The target is a CULT domain-containing protein from Caenorhabditis.

Target sequence: MWFLLLLACFLNVNARHVGEILCRQCGASLTRQSELINITGVDRNQLQYEYDFPLAGKTTKVHVLTNPEGHKFHVFGAKTAHLHFHGTPQSQATWYPGYKWTICLCRSCSRHMGWYFEPEKTTELDEEKKSFIGLVLENVITADYVDTLTKVPDF

Starting antibody Fv: VH: QVQLVQSGAEVKKPGASVKVSCKASGYTFDDFFIHWVRQAPGQGLEWMGETLFSIGMLTYNEKFKGKATMTRDTSTSTAYMELSSLRSEDTAVYYCTIWPFGDDSKSYWGQGTLVTVSS VL: DIVMTQTPLSLSVTPGQPASISCRSSQSLLDRDGTTYLEWYLQKPGQSPKLLIYKVSNRASGVPDRFSGSGSGTDFTLKISRVEAEDVGVYYCFQYGSGPLTFGQGTKLEIK

The predicted pose of the binder on its target:
């Protein structure tokens, strides 16, 4: 009976992190599986390739993108995330045409986590575009962290 | 433990340039903003700018745009700030820092580098 | 630019007595993520600045509980419930919510 109670406590603690996407640096919760989305509208000229990746039990599309400085990122989407928005929105070299981007940092440790993409207010015709978060896959972990390391291409 | 170790004090003549280094102990911190702050003798702290090396981002305080240049060496985990066309009012202690603003409750500052500009 | 104004600029306190430092910003420091990025630093003589308080009221690691921060919007206060000799130095408020990042002028605390 005592062994079963200890096992239940251990399983309950682990179950509380199931479905969470965490900062790899400090373990702070960024978002959860229910917030994951497949980002649409990527600039095909900036996309190197894309692939599907299991994140917290949800298959999610990952875009492999390069910025003008030559830095490469594996980017996946979320509707919302608990992040600090750093600086002003920029339109320069956006990966998602019609969107401006803002640097996003972990609210706990300030590690770069990705970008907040929001529609440029250009015309009334684009009212259907919704904001989203692009997260850097290499900078997050999940409850299945070990599986993530063994299944992800070398970064 | 993270430590930021800066280059030693410098004495320069007006019109010269100076390059201050800031080395992170251990691994590179390319995914963190590195900030530069100056303090003139007997004066307060003044933010000069920031860089995020992992994406190649640089933001200067307008006051220092064109005077200060922030660079890095990835092989040595070292950040640099270069000041050009030095004047006597550029005499100050220059700090590098990694800025906490979250629940981690930590901040990391270099020891400071005194740059003296005198004729 | 957000201007950070501290009062007083100099403070002389008898050991064991309280101290209070005010910081006022020219605009609200409430960020669009619902957090107010207002910090307090202490720079002891001959040292680099050290973080005391983050996000208005949270003490940094290793900071004694005689230090407390409060405020909202544009008005912020650092309090020391009982000043000790090791508390001498210059106190700065600092905003990290909007560029350019700005410090207050500093408040020099001395022991009477």
């Amino acid at each position: 009976m005592w062994f079963l109670l200890l096992l239940a406590c251990f399983l309950n603690v682990n179950a509380r992190h199931v479905g969470e996407i965490l900062c790899r640096q400090c373990g702070a919760s960024l978002t959860r599986q229910s917030e994951l989305i497949n980002i649409t509208g990527v600039d095909r000229n900036q996309l190197q390739y894309e692939y599907d990746f299991p994140l917290a039990g949800k298959t999610t599309k990952v875009h492999v993108l390069t910025n003008p400085e030559g830095h490469k990122f594996h980017v996946f989407g979320a509707k919302t995330a608990h992040l600090h928005f750093h600086g002003t929105p920029q339109s320069q070299a956006t990966w998602y045409p019609g969107y401006k981007w803002t640097i996003c940092l972990c609210r706990s440790c300030s590690r770069h986590m990705g970008w907040y993409f929001e529609p440029e207010k250009t015309t009334e015709l684009d009212e259907e575009k919704k904001s989203f978060i692009g997260l850097v896959l290499e900078n997050v972990i999940t409850a299945d962290y070990v599986d993530t390391l063994t299944k992800v291409p070398d970064f | 433990q993270v430590q930021l170790v800066q280059s030693g004090a410098e004495v320069k003549k007006p019109g010269a340039s100076v390059k201050v280094s800031c080395k992170a102990s251990g691994y590179t911190f390319d995914d963190f903003f590195i900030h530069w702050v100056r303090q003139a003798p007997g004066q307060g702290l003044e933010w000069m700018g920031e860089t995020l090396f992992s994406i190649g981002m640089l933001t200067y305080n307008e006051k220092f745009k064109g005077k200060a240049t922030m660079t890095r060496d990835t092989s040595t985990s070292t950040a640099y700030m270069e000041l050009s066309s030095l004047r006597s009012e550029d005499t100050a202690v220059y700090y590098c820092t990694i800025w906490p603003f979250g629940d981690d409750s930590k901040s990391y500052w270099g020891q400071g580098t005194l740059v003296t500009v005198s004729s | 630019d957000i201007v950070m104004t501290q009062t007083p600029l100099s403070l002389s306190v008898t050991p064991g007595q309280p101290a209070s430092i005010s910081c006022r910003s020219s605009q609200s420091l409430l960020d669009r993520d619902g957090t107010t990025y207002l910090e307090w630093y202490l720079q002891k003589p001959g040292q680099s600045p050290k973080l005391l308080i983050y996000k208005v009221s949270n003490r940094a690691s290793g900071v004694p509980d005689r230090f407390s921060g409060s405020g909202s919007g544009t008005d912020f206060t650092l309090k020391i419930s009982r000043v000790e000799a090791e508390d001498v130095g210059v106190y700065y408020c600092f905003q990290y919510g909007s560029g350019p990042l700005t410090f207050g002028q500093g408040t020099k605390l001395e022991i009477k």

All structures and outcomes here come from comparing computer predictions, and none is measured.

The first trial makes the edits L:R32G and L:D33E (H: and L: mark the heavy and light chains, target residues have no prefix, and each chain is numbered sequentially). In CDR-L1, L:Arg32 rests on Phe85, hydrogen-bonds to Thr102 and forms a salt bridge with Glu118, while L:Asp33 only grazes the target. Predicted binding is greatly reduced. Neither new residue holds a contact, and the pose shifts. Losing the arginine's reach and charge is a likely cause, though the edits are not separated.

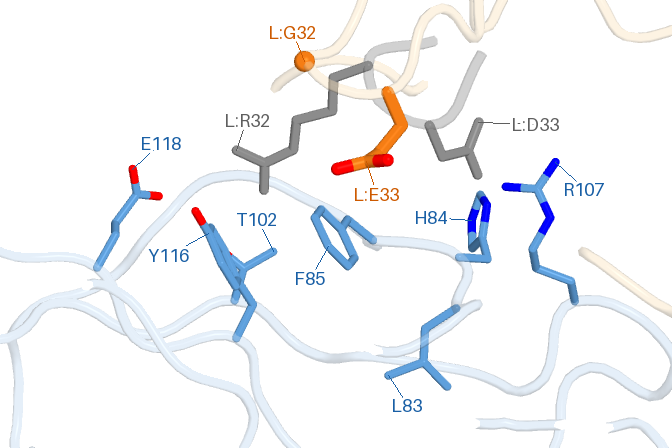
L:R32G and L:D33E near Phe85, Thr102 and Glu118, with old side chains gray, new ones orange and target residues blue. These views use one predicted model apiece and draw its polar contacts as dashes; the text counts only contacts that most of the models share.

Trial 2 applies L:Y37F and L:Y96A to the starting design. L:Tyr37 lies against His84 and hydrogen-bonds to it, and L:Tyr96 in CDR-L3 leans on His86. Predicted binding is essentially unchanged, and the edits are not kept. L:Phe37 still touches His84, whereas L:Ala96 reaches nothing. The first tyrosine's hydroxyl and the second's ring appear dispensable in this setting.

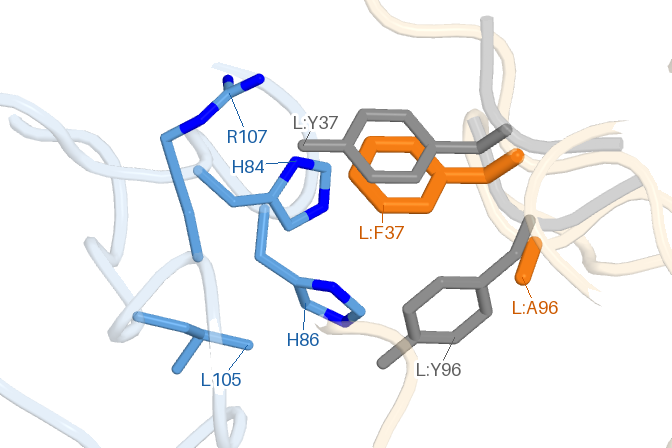
L:Y37F and L:Y96A beside His84 and His86.

Trial 3 pairs H:T28N with L:T35D. H:Thr28 in CDR-H1 has no lasting contact, and L:Thr35 in CDR-L1 hydrogen-bonds to Arg107. The design ranks higher and becomes the running best. L:Asp35 replaces the hydrogen bond with a salt bridge, while H:Asn28 remains unengaged, so the gain probably comes from giving Arg107 an oppositely charged partner.

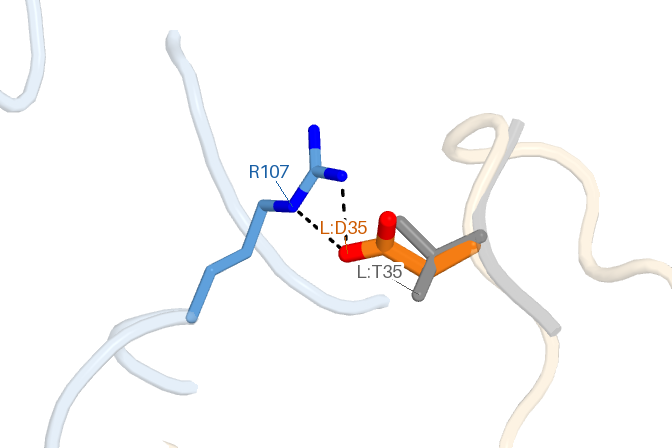
L:T35D beside Arg107.

In trial 4 the edits are H:I55D and H:F101I. H:Ile55 in CDR-H2 nestles against Phe73 and Ile103, with a backbone hydrogen bond to Asn67. H:Phe101 in CDR-H3 touches His84, Arg107 and Ser110. The variant ranks far lower. Its pose is too uncertain for contacts to be read, but placing a charge against a hydrophobic patch is plausibly costly.

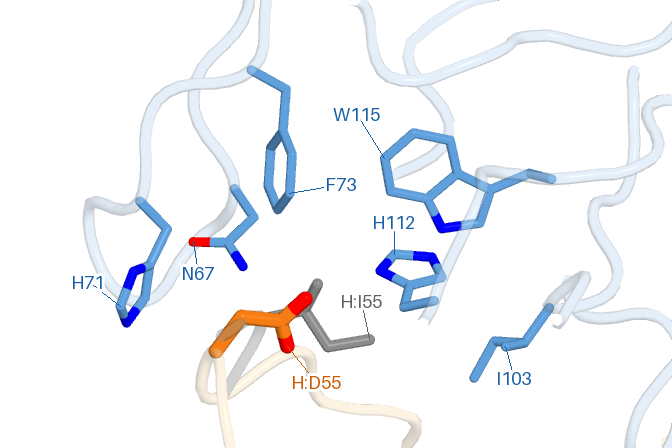
H:I55D with Asn67, Phe73 and Ile103.

Trial 5 introduces H:F53L and L:K55D. H:Phe53 brushes His71, and L:Lys55 in CDR-L2 hydrogen-bonds to the backbone of Arg107. Predicted affinity is much lower. H:Leu53 still skims His71, but L:Asp55 finds no partner. L:Asp33 also loses hydrogen bonds to His84 and Arg107, and L:Tyr96 leaves His86. Although an acid might seem to suit Arg107, the lysine may help organize this part of the interface.

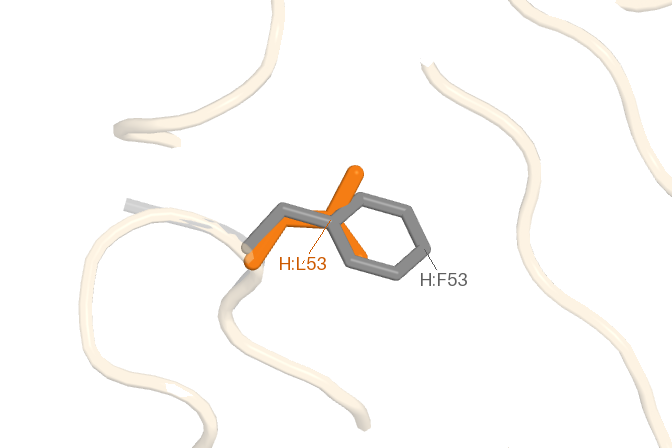
H:F53L, with no target residue near enough to draw.

Trial 6 combines H:I55S, at the isoleucine that sits on Phe73 and Ile103, with H:W99F, at a CDR-H3 tryptophan that makes a backbone hydrogen bond to Ser110. It underperforms the running best in silico. H:Ser55 keeps Asn67 and Phe73 but trades Ile103 for His71, and H:Phe99 disengages. New contacts from H:Met57 to His112 and Trp115 do not compensate. As in trial 4, a polar residue at H:55 may be a poor match, though the tryptophan could matter too.

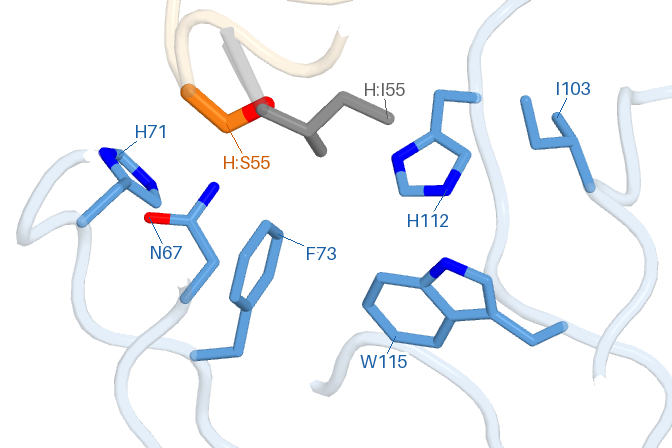
H:I55S among Asn67, His71, Phe73 and Ile103.

Trial 7 changes neighbors in CDR-H3 with H:P100F and H:F101I. H:Pro100 scarcely reaches Cys109 and Ser110, while H:Phe101 lies across His84, Arg107 and Ser110. Predicted binding is improved, and both edits join the running best. H:Phe100 settles on Cys109, and H:Ile101 keeps His84 and makes a backbone hydrogen bond to Ser110. Further along, H:Asp103 gains a hydrogen bond to His82, plus a salt bridge and a backbone hydrogen bond with Arg107, although L:Asp33 gives up hydrogen bonds. Replacing the rigid proline may let the loop fit more closely. Since H:F101I is acceptable here, suspicion in trial 4 falls more on H:I55D.

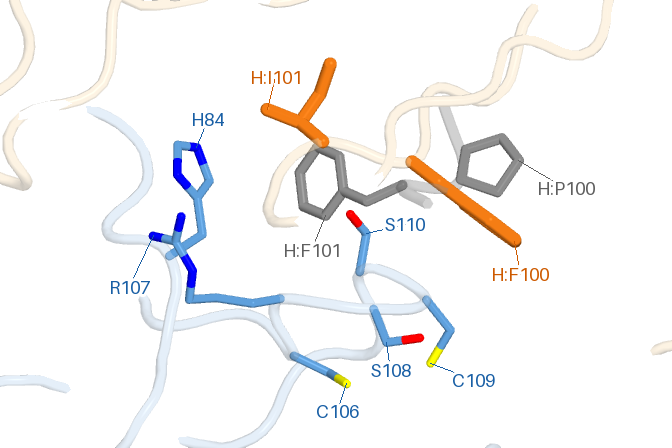
H:P100F and H:F101I near His84, Arg107, Cys109 and Ser110.

Trial 8 puts glutamines into CDR-H1 through H:D31Q and H:F33Q. H:Asp31 forms a salt bridge with Arg111 and a backbone hydrogen bond with His112, and H:Phe33 fits against His86, Ile103 and Leu105. Predicted binding is sharply reduced. H:Gln31 manages only a hydrogen bond to Arg111. H:Gln33 keeps Leu105 and bonds to the Ser110 backbone, but loses His86 and Ile103. Neutral amides seem to be poor substitutes for the charge, the ring or both.

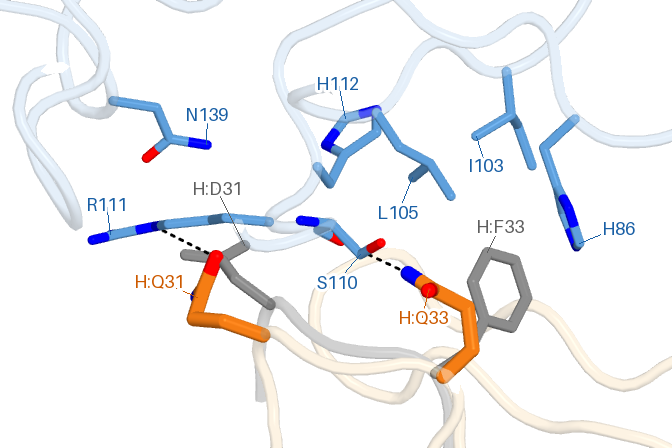
H:D31Q and H:F33Q with His86, Ile103, Leu105 and Arg111.

Trial 9 makes H:F100Y, at the ring touching Cys109, and L:Y37S, at a tyrosine that now hydrogen-bonds to both His84 and Arg107. The design ranks about level with the running best, which stays. H:Tyr100 preserves the Cys109 contact. L:Ser37 loses touch with the target, but new hydrogen bonds from L:Arg32 to Thr102 and from L:Asp33 to His84 may offset that.

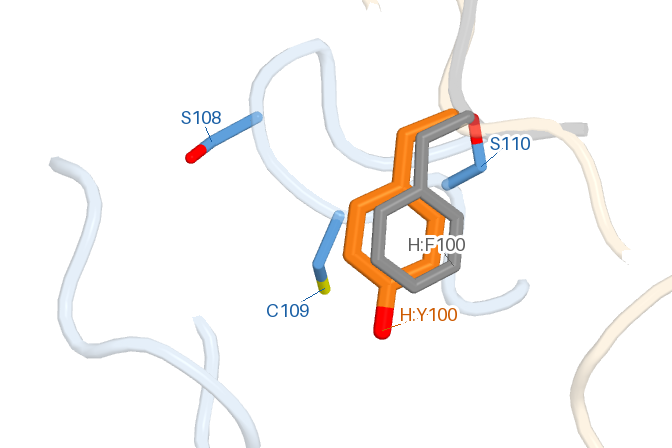
H:F100Y beside Ser108, Cys109 and Ser110.

In trial 10, H:G56S alters a CDR-H2 glycine that lightly contacts Glu69 and His71, and H:F100P swaps the ring on Cys109 for the original proline. Predicted affinity is far lower. H:Ser56 gains contact with Glu69 and a hydrogen bond to His71, yet H:Pro100 hardly meets the target and H:Asp103 loses its bonds to His82 and Arg107. This reversal of trial 7 suggests that proline disfavors the productive loop shape, although the serine may share the blame.

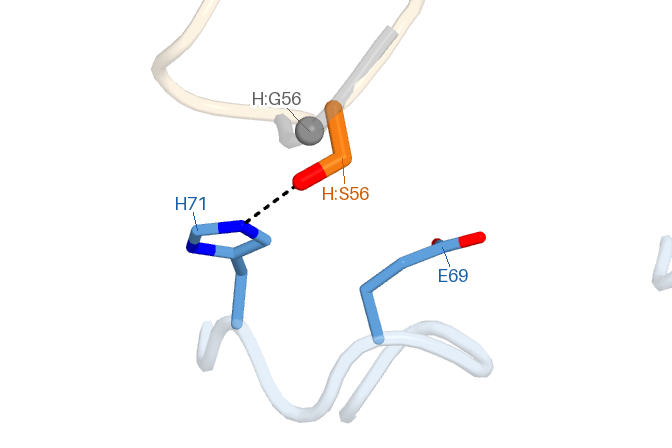
H:G56S beside Glu69 and His71.

Trial 11 trims two side chains with H:L52A and L:D35G. H:Leu52 in CDR-H2 presses on His112, and L:Asp35 pairs with Arg107. The result ranks far lower. Both positions lose their contacts, H:Asp31 loses its bond to His112, and H:Phe32 comes away from Gln25 and Cys109. The removed side chains may therefore help seat the antibody beyond their own contacts.

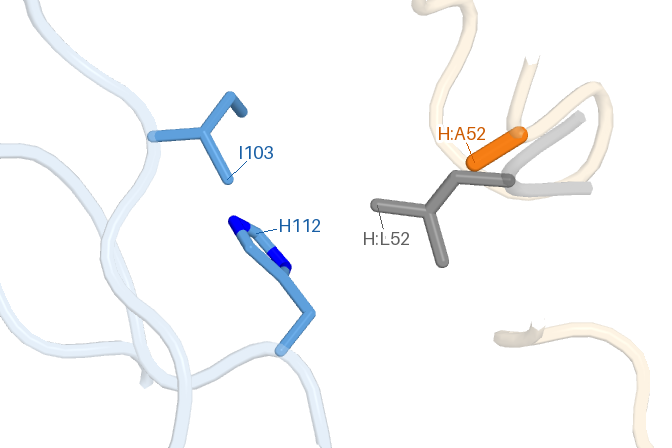
H:L52A near Ile103 and His112.

Trial 12 brings together H:F53Y and L:Y96M. H:Phe53 is at the edge of His71, while L:Tyr96 now both touches and hydrogen-bonds to His86. Predicted binding is reduced. H:Tyr53 makes fuller contact with His71, but L:Met96 holds nothing. Losing His86 might matter more in this design than it did in trial 2, or the new tyrosine might carry a cost; the contacts do not settle it.

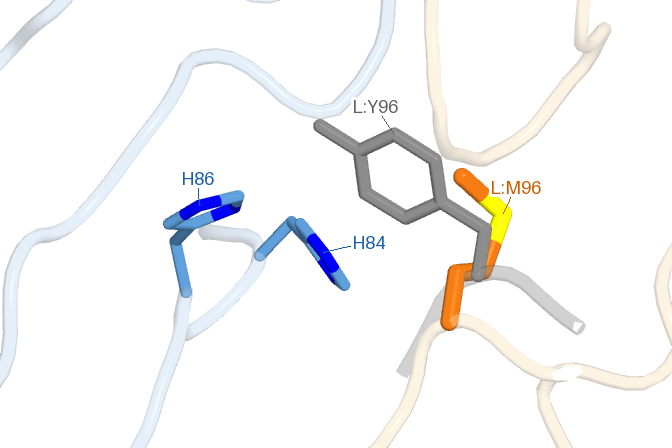
L:Y96M near His84 and His86.

Trial 13 consists of H:S54H and H:F100Y. H:Ser54 makes a backbone hydrogen bond to His71, and H:Phe100 rests on Cys109. In silico, the variant underperforms by a wide margin. Both contacts survive and H:His54 adds packing against His71, but H:Ile55 loses its bond to Asn67, and H:Asp103 loses its His82 bond and Arg107 salt bridge. Because H:F100Y is tolerated in trial 9, the bulkier histidine is the likelier cause.

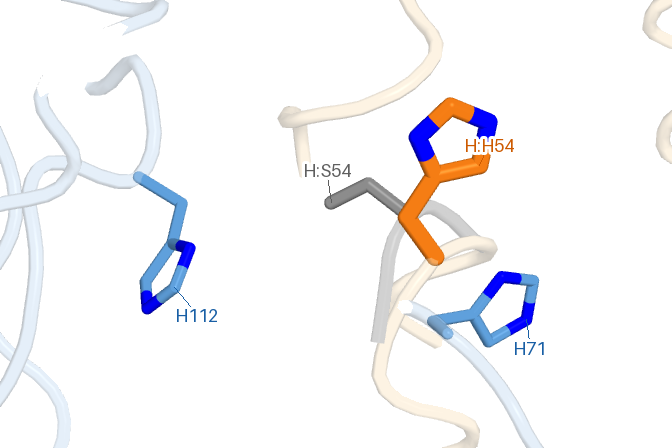
H:S54H with His71 and His112.

Trial 14 applies H:G56N, at the glycine bordering Glu69 and His71, and L:Y96H, at the tyrosine bonded to His86. Predicted affinity is much lower. H:Asn56 meets Glu69, H:His96 only grazes His84, and H:Asp103 again loses its bonds to His82 and Arg107. Together with trial 10, this suggests that CDR-H2 benefits from glycine's small size or backbone freedom, though neither trial isolates it.

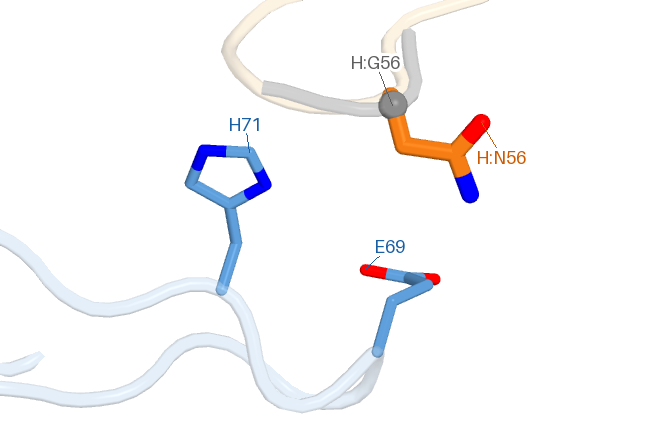
H:G56N beside Glu69 and His71.

The best design overall is that of trial 7, carrying H:T28N, H:P100F, H:F101I and L:T35D. It ranks far higher than the start, and its interface is predicted with confidence.

Final sequence: VH: QVQLVQSGAEVKKPGASVKVSCKASGYNFDDFFIHWVRQAPGQGLEWMGETLFSIGMLTYNEKFKGKATMTRDTSTSTAYMELSSLRSEDTAVYYCTIWFIGDDSKSYWGQGTLVTVSS VL: DIVMTQTPLSLSVTPGQPASISCRSSQSLLDRDGDTYLEWYLQKPGQSPKLLIYKVSNRASGVPDRFSGSGSGTDFTLKISRVEAEDVGVYYCFQYGSGPLTFGQGTKLEIK

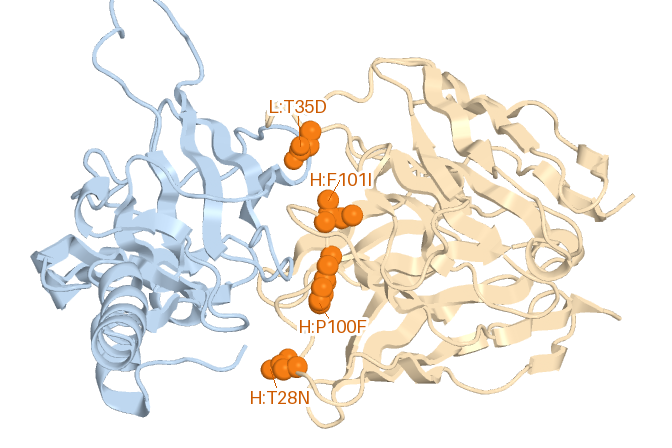
The final complex, with the target pale blue, the binder pale orange and the side chains that differ from the start as orange spheres.

The predictions favor a binder that meets the target's charges with well-placed opposites: L:Asp33, L:Asp35 and H:Asp103 around Arg107, H:Asp31 at Arg111, and L:Arg32 at Glu118. They also favor hydrophobic side chains at H:33, H:55 and H:57 over the patch of Phe73, Ile103 and Leu105, with H:Leu52 on His112 and H:Phe32 along Cys109 to Arg111. In CDR-H3, the preferred combination is an aromatic ring at H:100 against Cys109, followed by isoleucine. L:37 appears tolerant, while the evidence at L:96 is mixed.

Since edits come in pairs, the cautions are inferences. The predictions argue against polar residues on the hydrophobic patch, removal of salt bridges, proline at H:100, aspartate at L:55 and larger residues at H:54 or H:56. A new local contact is not enough to raise predicted affinity, especially when the bonds around Arg107 are lost along the way.